Designing a minibinder for tryptophan-rich sensory protein from Chloroflexota

Target sequence: MKWSSRVSYFLAGACFTNAVPHLIIAATGRRNLTPFGRDSSPGVNLLWSGINFASGYLLVRFADRHTGEDKANGKTWLVPYETGRFCWSLFGVLYAWFTSRSVGSEAKRSLP

Starting binder sequence: PTFKELLEQALKDAIEKLGDEIAEFAEKVANAADGEVPKDEVEDAFLKVARTVTLIFLLQQTLIAITN

Computed backbone of the complex, before any changes:
Amino acid sequence: MKWSSRVSYFLAGACFTNAVPHLIIAATGRRNLTPFGRDSSPGVNLLWSGINFASGYLLVRFADRHTGEDKANGKTWLVPYETGRFCWSLFGVLYAWFTSRSVGSEAKRSLP
Amino acid sequence: PTFKELLEQALKDAIEKLGDEIAEFAEKVANAADGEVPKDEVEDAFLKVARTVTLIFLLQQTLIAITN
């Protein structure tokens, strides 16, 4: 698989992973950090979620065009994709933990 | 149980599952260094870890959103 396709699947994984929390924030009427402001409205979070989802889709389509036969091998594209999801998710978990944000940090602290 | 309580239990379960998956991944990496485990098995073990970390992140973000 070409390196450009590998990078594109990786970035798509990160984008799709980032899209979901911003969608949740928008759906719950909450505010959160986006590139448009530190305390962005639910509507801005929905927009950012949509941008991440669209970007992820386009990155997959770009990678598909440049992969050809490698797309038929599920593990060849899946490893870079899930690695992108893993890296973004790990960053997100660590960020929440180090900033002492929310129930996630409290849930970890209450575990035996 | 409330929706929040269900998510909190799912997060605890996912953290426990992650511990098991990391142990499996570490064992397969060590055995692959000895040439006894094929690369595909190491990749499969990594994918389990990666998916569970992603699940933990999403559960954490959902809990943050509904608590704050």

Every structure and every effect on binding here is computed from a model of the interface, not measured.

Can the starting binder, our current lead, tolerate aspartate 44 to serine, arginine 51 to glutamine, phenylalanine 57 to valine and leucine 63 to proline without losing affinity? All lie in its second helix. Asp44 forms a salt bridge with target Lys75, Arg51 grazes Glu82, Phe57 packs against Thr17, Pro21, Trp88, Ser89, Gly92 and Val93, and Leu63 meets Val103.

Prediction: No, affinity is lost, and the mutant has no reliable placement. The shrunken ring position, missing charges or helix-breaking proline could each be responsible.

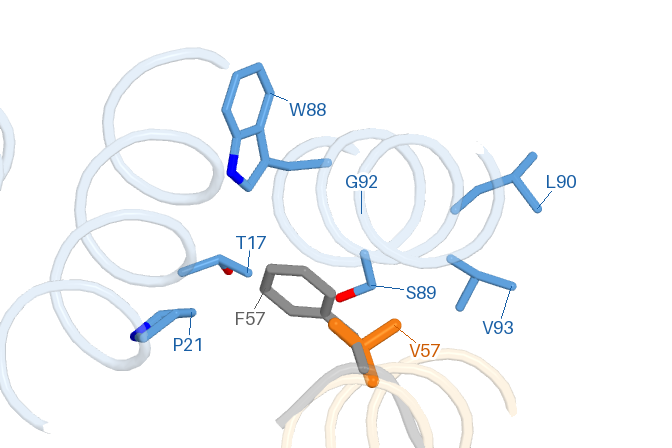
Phenylalanine 57 to valine near target Pro21, Trp88 and Val93, with the old side chain gray, the new one orange and target residues blue. Each close-up shows one of several predicted models, with close polar atoms joined by dashes; the text follows the consensus of the predictions, so the two can differ.

Would the binder lose grip with arginine 51 to tyrosine, valine 53 to glutamine, threonine 62 to alanine and alanine 65 to glycine? In the same helix, Arg51 and Thr62 brush target Glu82 and Ile24, Val53 rests on Phe86, Ser89 and Leu90, and Ala65 hydrogen-bonds through its backbone to Arg30.

Prediction: Yes, its grip would loosen sharply, leaving its position uncertain. Polar glutamine may suit that largely greasy patch poorly, and glycine tends to weaken helices.

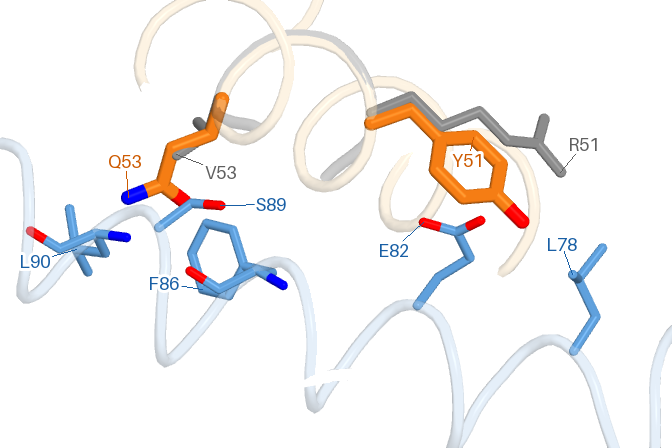
Valine 53 to glutamine and arginine 51 to tyrosine, laid onto the earlier pose near target Glu82 and Phe86.

Is binding lost with glutamine 60 to leucine, isoleucine 64 to tyrosine and alanine 65 to isoleucine? Late in the second helix, Gln60 lies against target Val93, Ile64 skims Ala96, Arg101 and Ser102, and Ala65 bonds to Arg30.

Prediction: Yes, binding declines, and no clear arrangement emerges. Adding bulk at this end is apparently not enough.

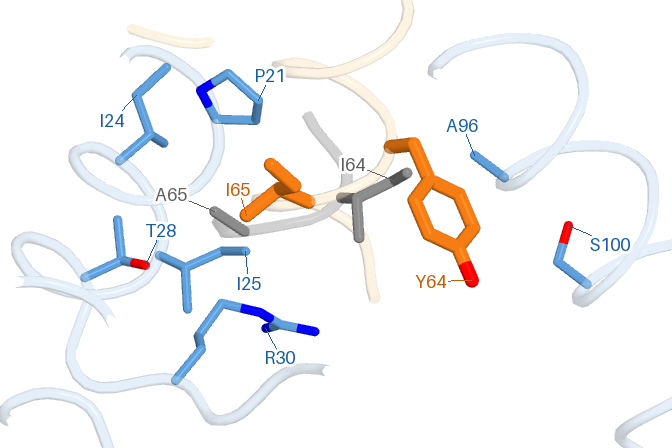
Alanine 65 to isoleucine and isoleucine 64 to tyrosine near target Ile25, Arg30 and Ala96.

Are glutamate 43 to glycine, phenylalanine 46 to arginine and isoleucine 64 to methionine tolerated? Early in the second helix, Glu43 leans on target Val79 and Phe46 on Thr83, while Ile64 only skims the surface around Ala96.

Prediction: No, affinity falls steeply and the docking is unresolved. Glycine may loosen the helix, and arginine puts a charge where a nonpolar ring sat.

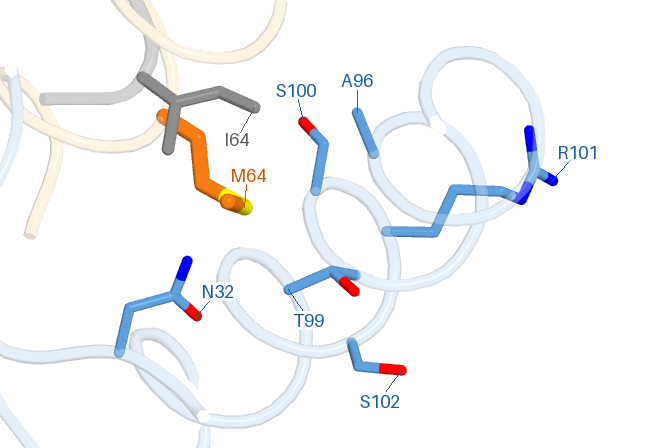
Isoleucine 64 to methionine near target Ala96, Ser100 and Arg101.

Would grip suffer with alanine 50 to leucine, threonine 54 to glutamine, glutamine 60 to leucine and isoleucine 64 to lysine? Mid-helix, Ala50 just reaches target Glu82 and Phe86, and Thr54 hydrogen-bonds to Ser89. Gln60 meets Val93, and Ile64 lies loosely by Arg101.

Prediction: Yes, it would loosen, with no dependable binding geometry. Longer glutamine may miss threonine's hydrogen bond, though any of the substitutions could contribute.

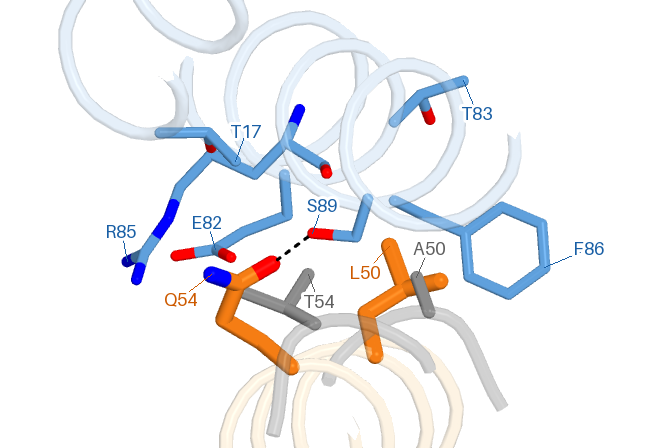
Threonine 54 to glutamine and alanine 50 to leucine near target Glu82, Phe86 and Ser89.

Is binding lost with phenylalanine 46 to methionine, valine 53 to asparagine, phenylalanine 57 to leucine and isoleucine 66 to lysine? The first three cover target Thr83, Phe86 and the patch around Val93, respectively, while Ile66, near the helix end, grazes Arg30.

Prediction: Yes, binding declines severely, and the model cannot settle on a complex. Removing both rings and making position 53 polar probably strips away nonpolar packing.

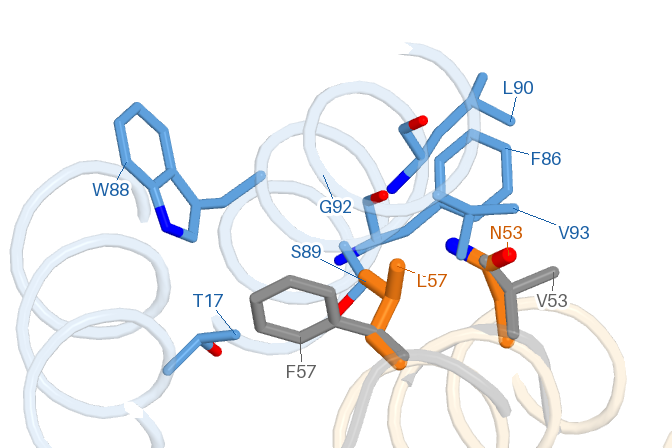
Phenylalanine 57 to leucine and valine 53 to asparagine, laid onto the earlier pose near target Phe86, Leu90 and Val93.

Does affinity survive threonine 54 to leucine, leucine 63 to methionine and isoleucine 66 to tyrosine? Thr54 bonds to target Ser89, Leu63 packs against Val103, and Ile66 brushes Arg30.

Prediction: No, affinity is lost and the placement is doubtful. Leucine has no hydroxyl to offer a hydrogen bond, which may be part of the cost.

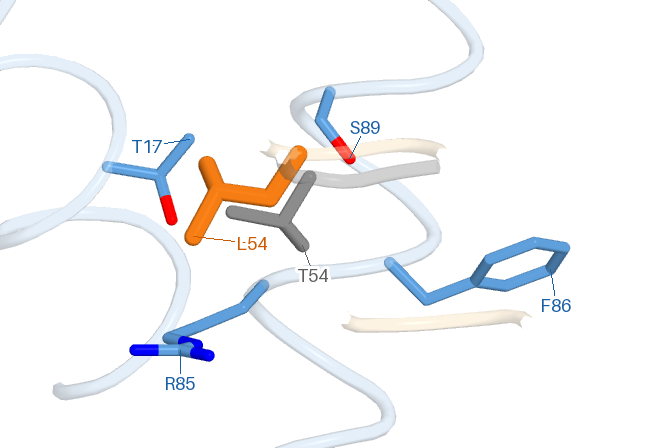
Threonine 54 to leucine near target Arg85, Phe86 and Ser89.

If a mutant carried glutamate 43 to methionine, arginine 51 to tyrosine and leucine 58 to glutamate, would it lose grip? Glu43 touches target Val79, Arg51 grazes Glu82, and Leu58, mid-helix, sits against Val20.

Prediction: Yes, its grip would weaken, and its orientation is unclear. A charge at position 58 is plausibly a poor partner for nonpolar valine.

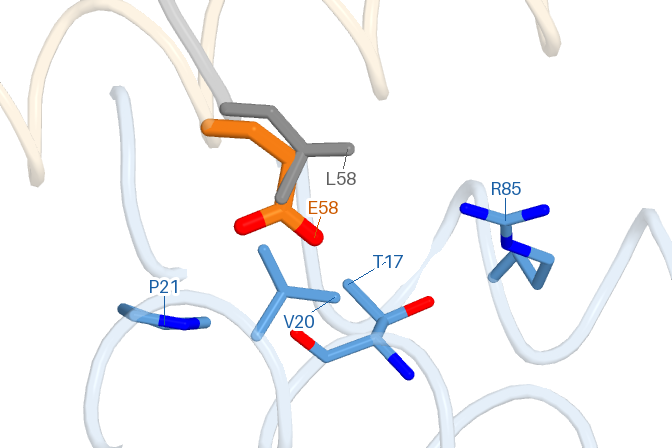
Leucine 58 to glutamate near target Thr17, Val20 and Pro21.

Is binding lost with alanine 50 to leucine alone? The small alanine makes only glancing contact with target Glu82 and Phe86.

Prediction: Yes, binding declines, with no trustworthy fit. This substitution is unfavorable by itself in the starting binder, and the contacts do not show why.

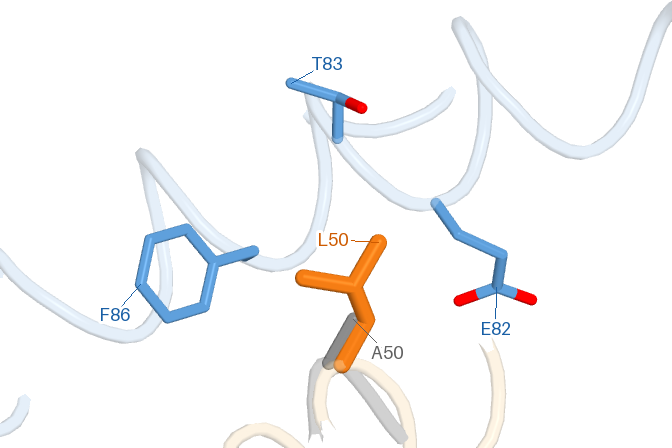
Alanine 50 to leucine near target Glu82, Thr83 and Phe86.

Are lysine 4 to leucine, aspartate 44 to glutamine and arginine 51 to glycine tolerated? Lys4, in the first helix, has no lasting target contact. Asp44 pairs with target Lys75, and Arg51 lies near Glu82.

Prediction: No, affinity drops and the mutant is not placed with confidence. Losing both charges that complement the target could explain it.

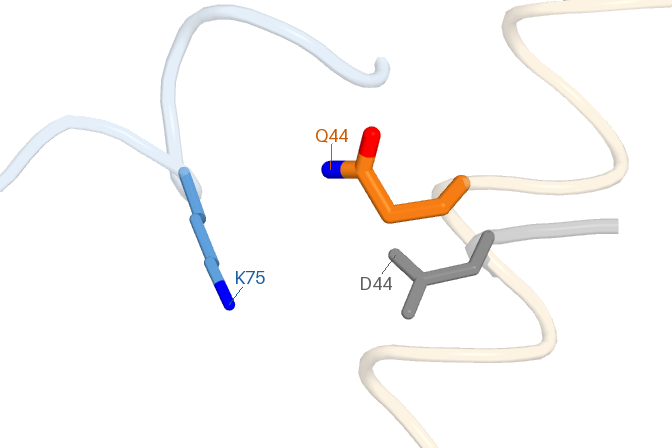
Aspartate 44 to glutamine beside target Lys75.

Would the binder lose grip with lysine 12 to leucine, aspartate 44 to glutamate, phenylalanine 46 to serine and alanine 65 to threonine? First-helix Lys12 stays clear of the target, while the others engage target Lys75, Thr83 and Arg30, respectively.

Prediction: Yes, its grip would slacken, leaving the complex ill defined. Glutamate keeps the negative charge, so its extra length or another substitution may be the trouble.

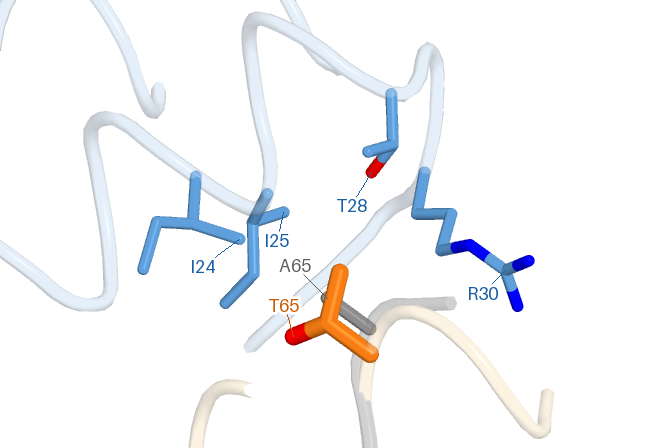
Alanine 65 to threonine near target Ile25, Thr28 and Arg30.

Is binding lost with leucine 11 to glutamate, lysine 12 to asparagine and phenylalanine 57 to methionine? The first-helix pair makes no steady target contact, whereas Phe57 spans target residues including Pro21, Trp88 and Val93.

Prediction: Yes, binding declines, without a convincing docked structure. Flexible methionine may not replace a flat ring, and charging position 11 could disturb the binder's fold.

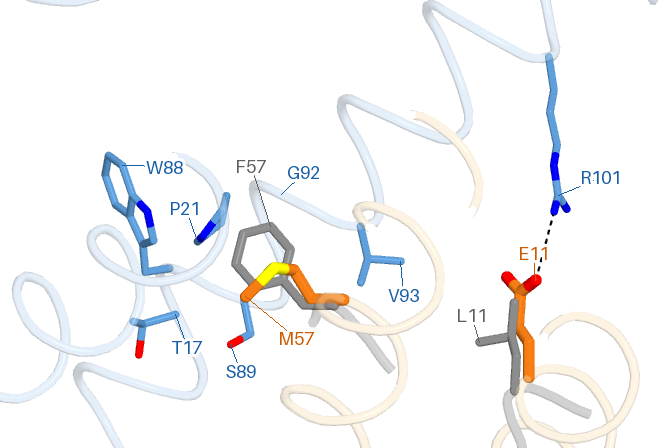
Phenylalanine 57 to methionine and leucine 11 to glutamate, with target Pro21, Trp88, Val93 and Arg101.

Can the binder tolerate glutamate 43 to asparagine, alanine 50 to serine, isoleucine 56 to phenylalanine and asparagine 68 to alanine? Glu43 meets target Val79, Ala50 and Ile56 lightly touch Phe86 and Val93, and Asn68, in the tail, makes a backbone hydrogen bond to Arg30.

Prediction: No, affinity is lost and the binding mode is uncertain. The contacts single out no cause.

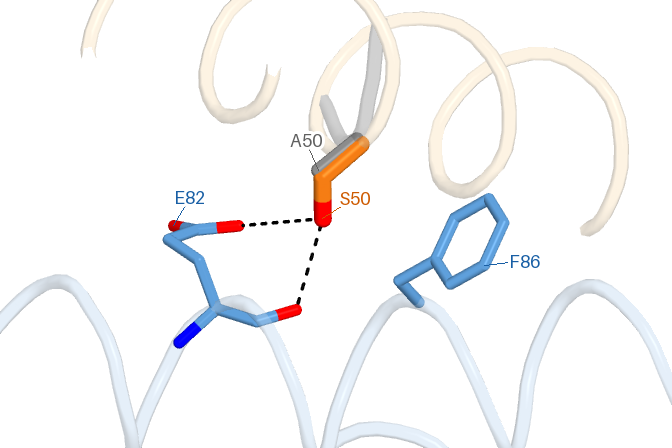
Alanine 50 to serine near target Glu82 and Phe86.

Would grip be lost with glutamate 43 to leucine, alanine 50 to leucine and alanine 65 to leucine? Spread along the second helix, the old residues rest on target Val79, graze Glu82 and Phe86, and bond to Arg30, respectively.

Prediction: No, its grip would tighten, and this mutant becomes the current lead. The binder shifts, with Leu43 against target Val79, Leu50 against Glu82 and Phe86, and Leu65 against Ile25. Binder Thr54 gains target Arg85, and Phe57 gains Phe86 and Leu90, while Phe46 leaves Thr83 and Val53 leaves Ser89 and Leu90. Since Leu50 alone is unfavorable, its fit probably depends on one or both companion leucines and the new seating.

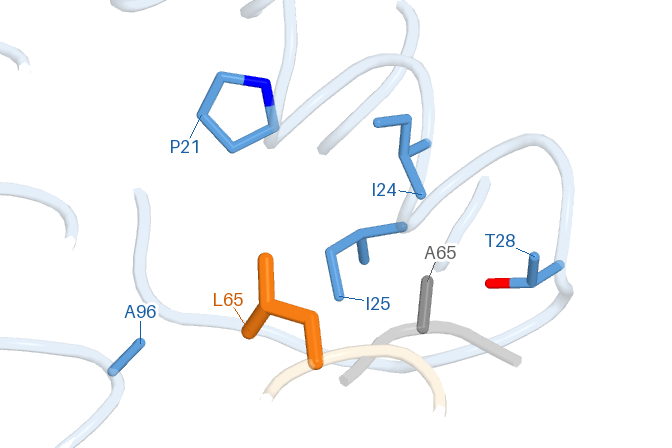
Alanine 65 to leucine near target Pro21, Ile24 and Ile25.

Is binding lost when the current lead takes valine 53 to leucine? Val53 now packs only against target Phe86.

Prediction: No, binding is gained, and this becomes the current lead. Leu53 keeps the same partner. Its longer side chain may cover the ring better, and leucine also favors helices more than valine does.

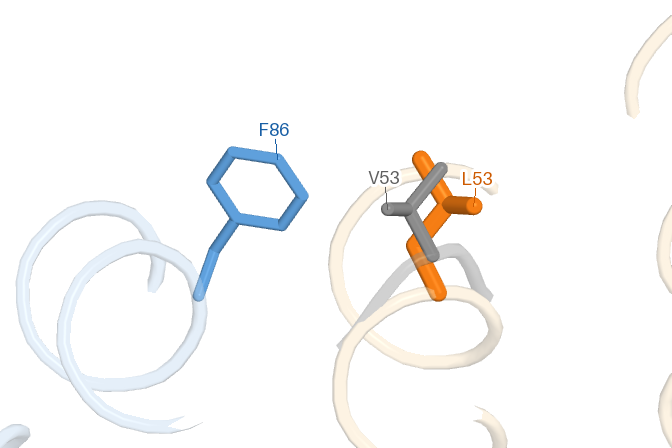
Valine 53 to leucine beside target Phe86.

Are leucine 47 to methionine, leucine 50 to phenylalanine and isoleucine 64 to leucine tolerated? Along the second helix, Leu47 contacts target Leu78 and Glu82, Leu50 contacts Glu82 and Phe86, and Ile64 now packs against Ala96 and Trp97.

Prediction: No, affinity falls steeply, and a well-defined complex disappears. All three stay nonpolar, suggesting that shape matters at one or more of these sites.

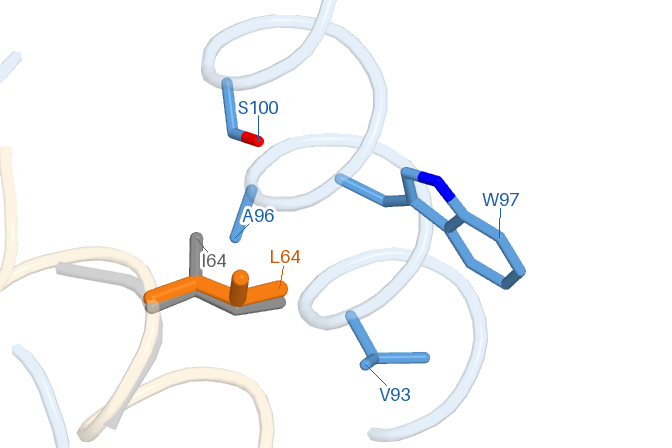
Isoleucine 64 to leucine near target Val93, Ala96 and Trp97.

If the leucine 6 to isoleucine mutant were made, would it lose grip? Leu6 sits in the first helix without a persistent target contact.

Prediction: No, its grip stays about the same, and the current lead is retained. Ile6 also stays off the target, so the conservative swap probably changes little.

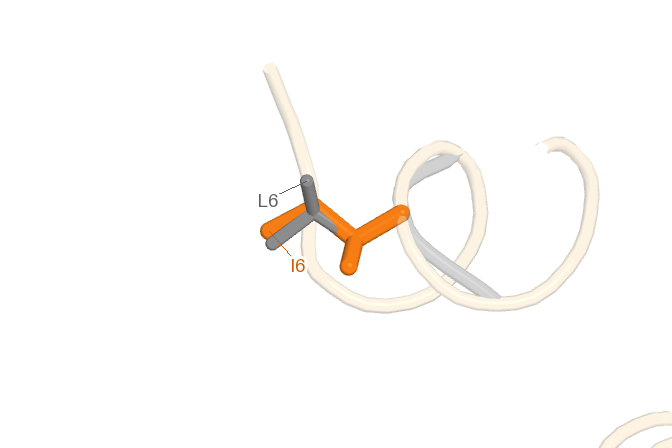
Leucine 6 to isoleucine, with no target residue close enough to draw.

Is binding lost with leucine 53 to methionine, leucine 58 to lysine, glutamine 60 to glutamate and leucine 65 to methionine? Leu53 touches target Phe86, Leu58 touches Thr17, Gln60 touches Val93, and Leu65 touches Ile25 and Ala96.

Prediction: Yes, binding declines. Met53 keeps target Phe86, Glu60 moves to Trp97, and Met65 meets Pro21 and Ile25. Lys58 still reaches target Thr17 but lies near positive Arg85, and binder Thr54 loses its hydrogen bond to the Phe86 backbone. Repulsion and that lost bond are plausible causes.

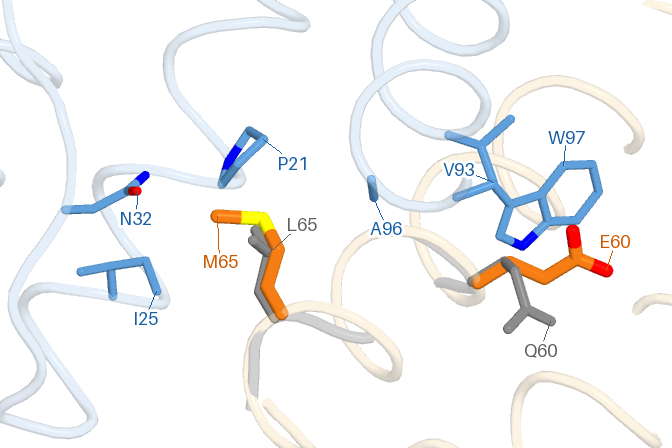
Leucine 65 to methionine and glutamine 60 to glutamate near target Ile25, Val93 and Trp97.

Are threonine 2 to serine, alanine 23 to glutamate, glycine 35 to serine and threonine 62 to isoleucine tolerated? Thr2 and Gly35, in loops, and Ala23, in the first helix, have no steady target contact. Second-helix Thr62 packs against target Ile24.

Prediction: Yes, and affinity even improves, making this the current lead. Ile62 covers target Pro21 as well as Ile24, while the other three remain out of contact. Added nonpolar packing is a likely reason, although the substitutions are not tested separately.

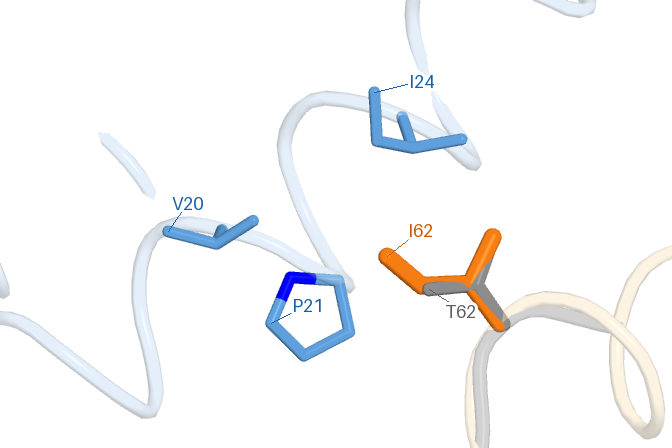
Threonine 62 to isoleucine near target Val20, Pro21 and Ile24.

This mutant is the best overall, with a confidently modelled interface and far better predicted binding than the start. It carries Ser2, Glu23, Ser35, Leu43, Leu50, Leu53, Ile62 and Leu65.

Final binder sequence: PSFKELLEQALKDAIEKLGDEIEEFAEKVANAADSEVPKDEVLDAFLKVLRTLTLIFLLQQILILITN

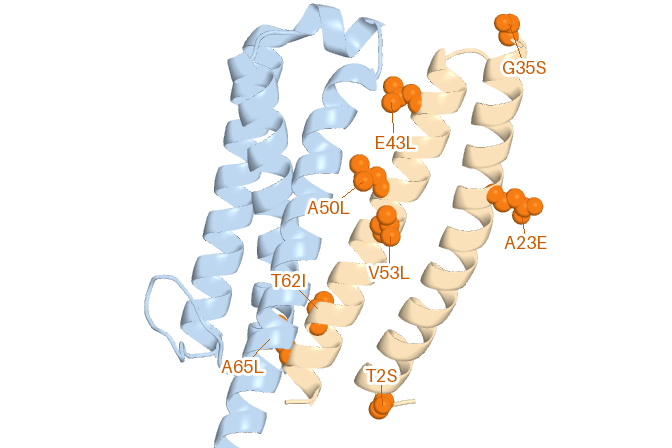
The whole final complex, with the target pale blue, the binder pale orange and side chains that differ from the start as orange spheres.

What, then, does this target want? The predictions favor a long helix with a mostly nonpolar face. Binder Leu47 lies on target Leu78 and Glu82, while Leu50, Leu53 and the ring of Phe57 gather around target Phe86. Binder Leu58, Ile62 and Leu65 cover target Thr17, Pro21, Ile24 and Ile25, joined by Phe3 from the first helix on Ile24 and Thr28. Binder Gln60, Gln61 and Ile64 cover the stretch from target Gly92 to Trp97. The leucines at 43, 50 and 65 are favored as a set, although Leu43 has no clear contact in the final model.

The favored polar links are salt bridges from binder Asp44 to target Lys75 and Arg51 to Glu82, and hydrogen bonds from Thr54 to the target's Phe86 backbone and from Ile66's backbone to target Arg30.

The predictions argue against polar residues at binder position 53, charge at 58, smaller side chains at 57, replacement of Asp44, Arg51 or Thr54, and glycine or proline in the binding helix. These cautions all come from mutants with several substitutions, so each remains an inference.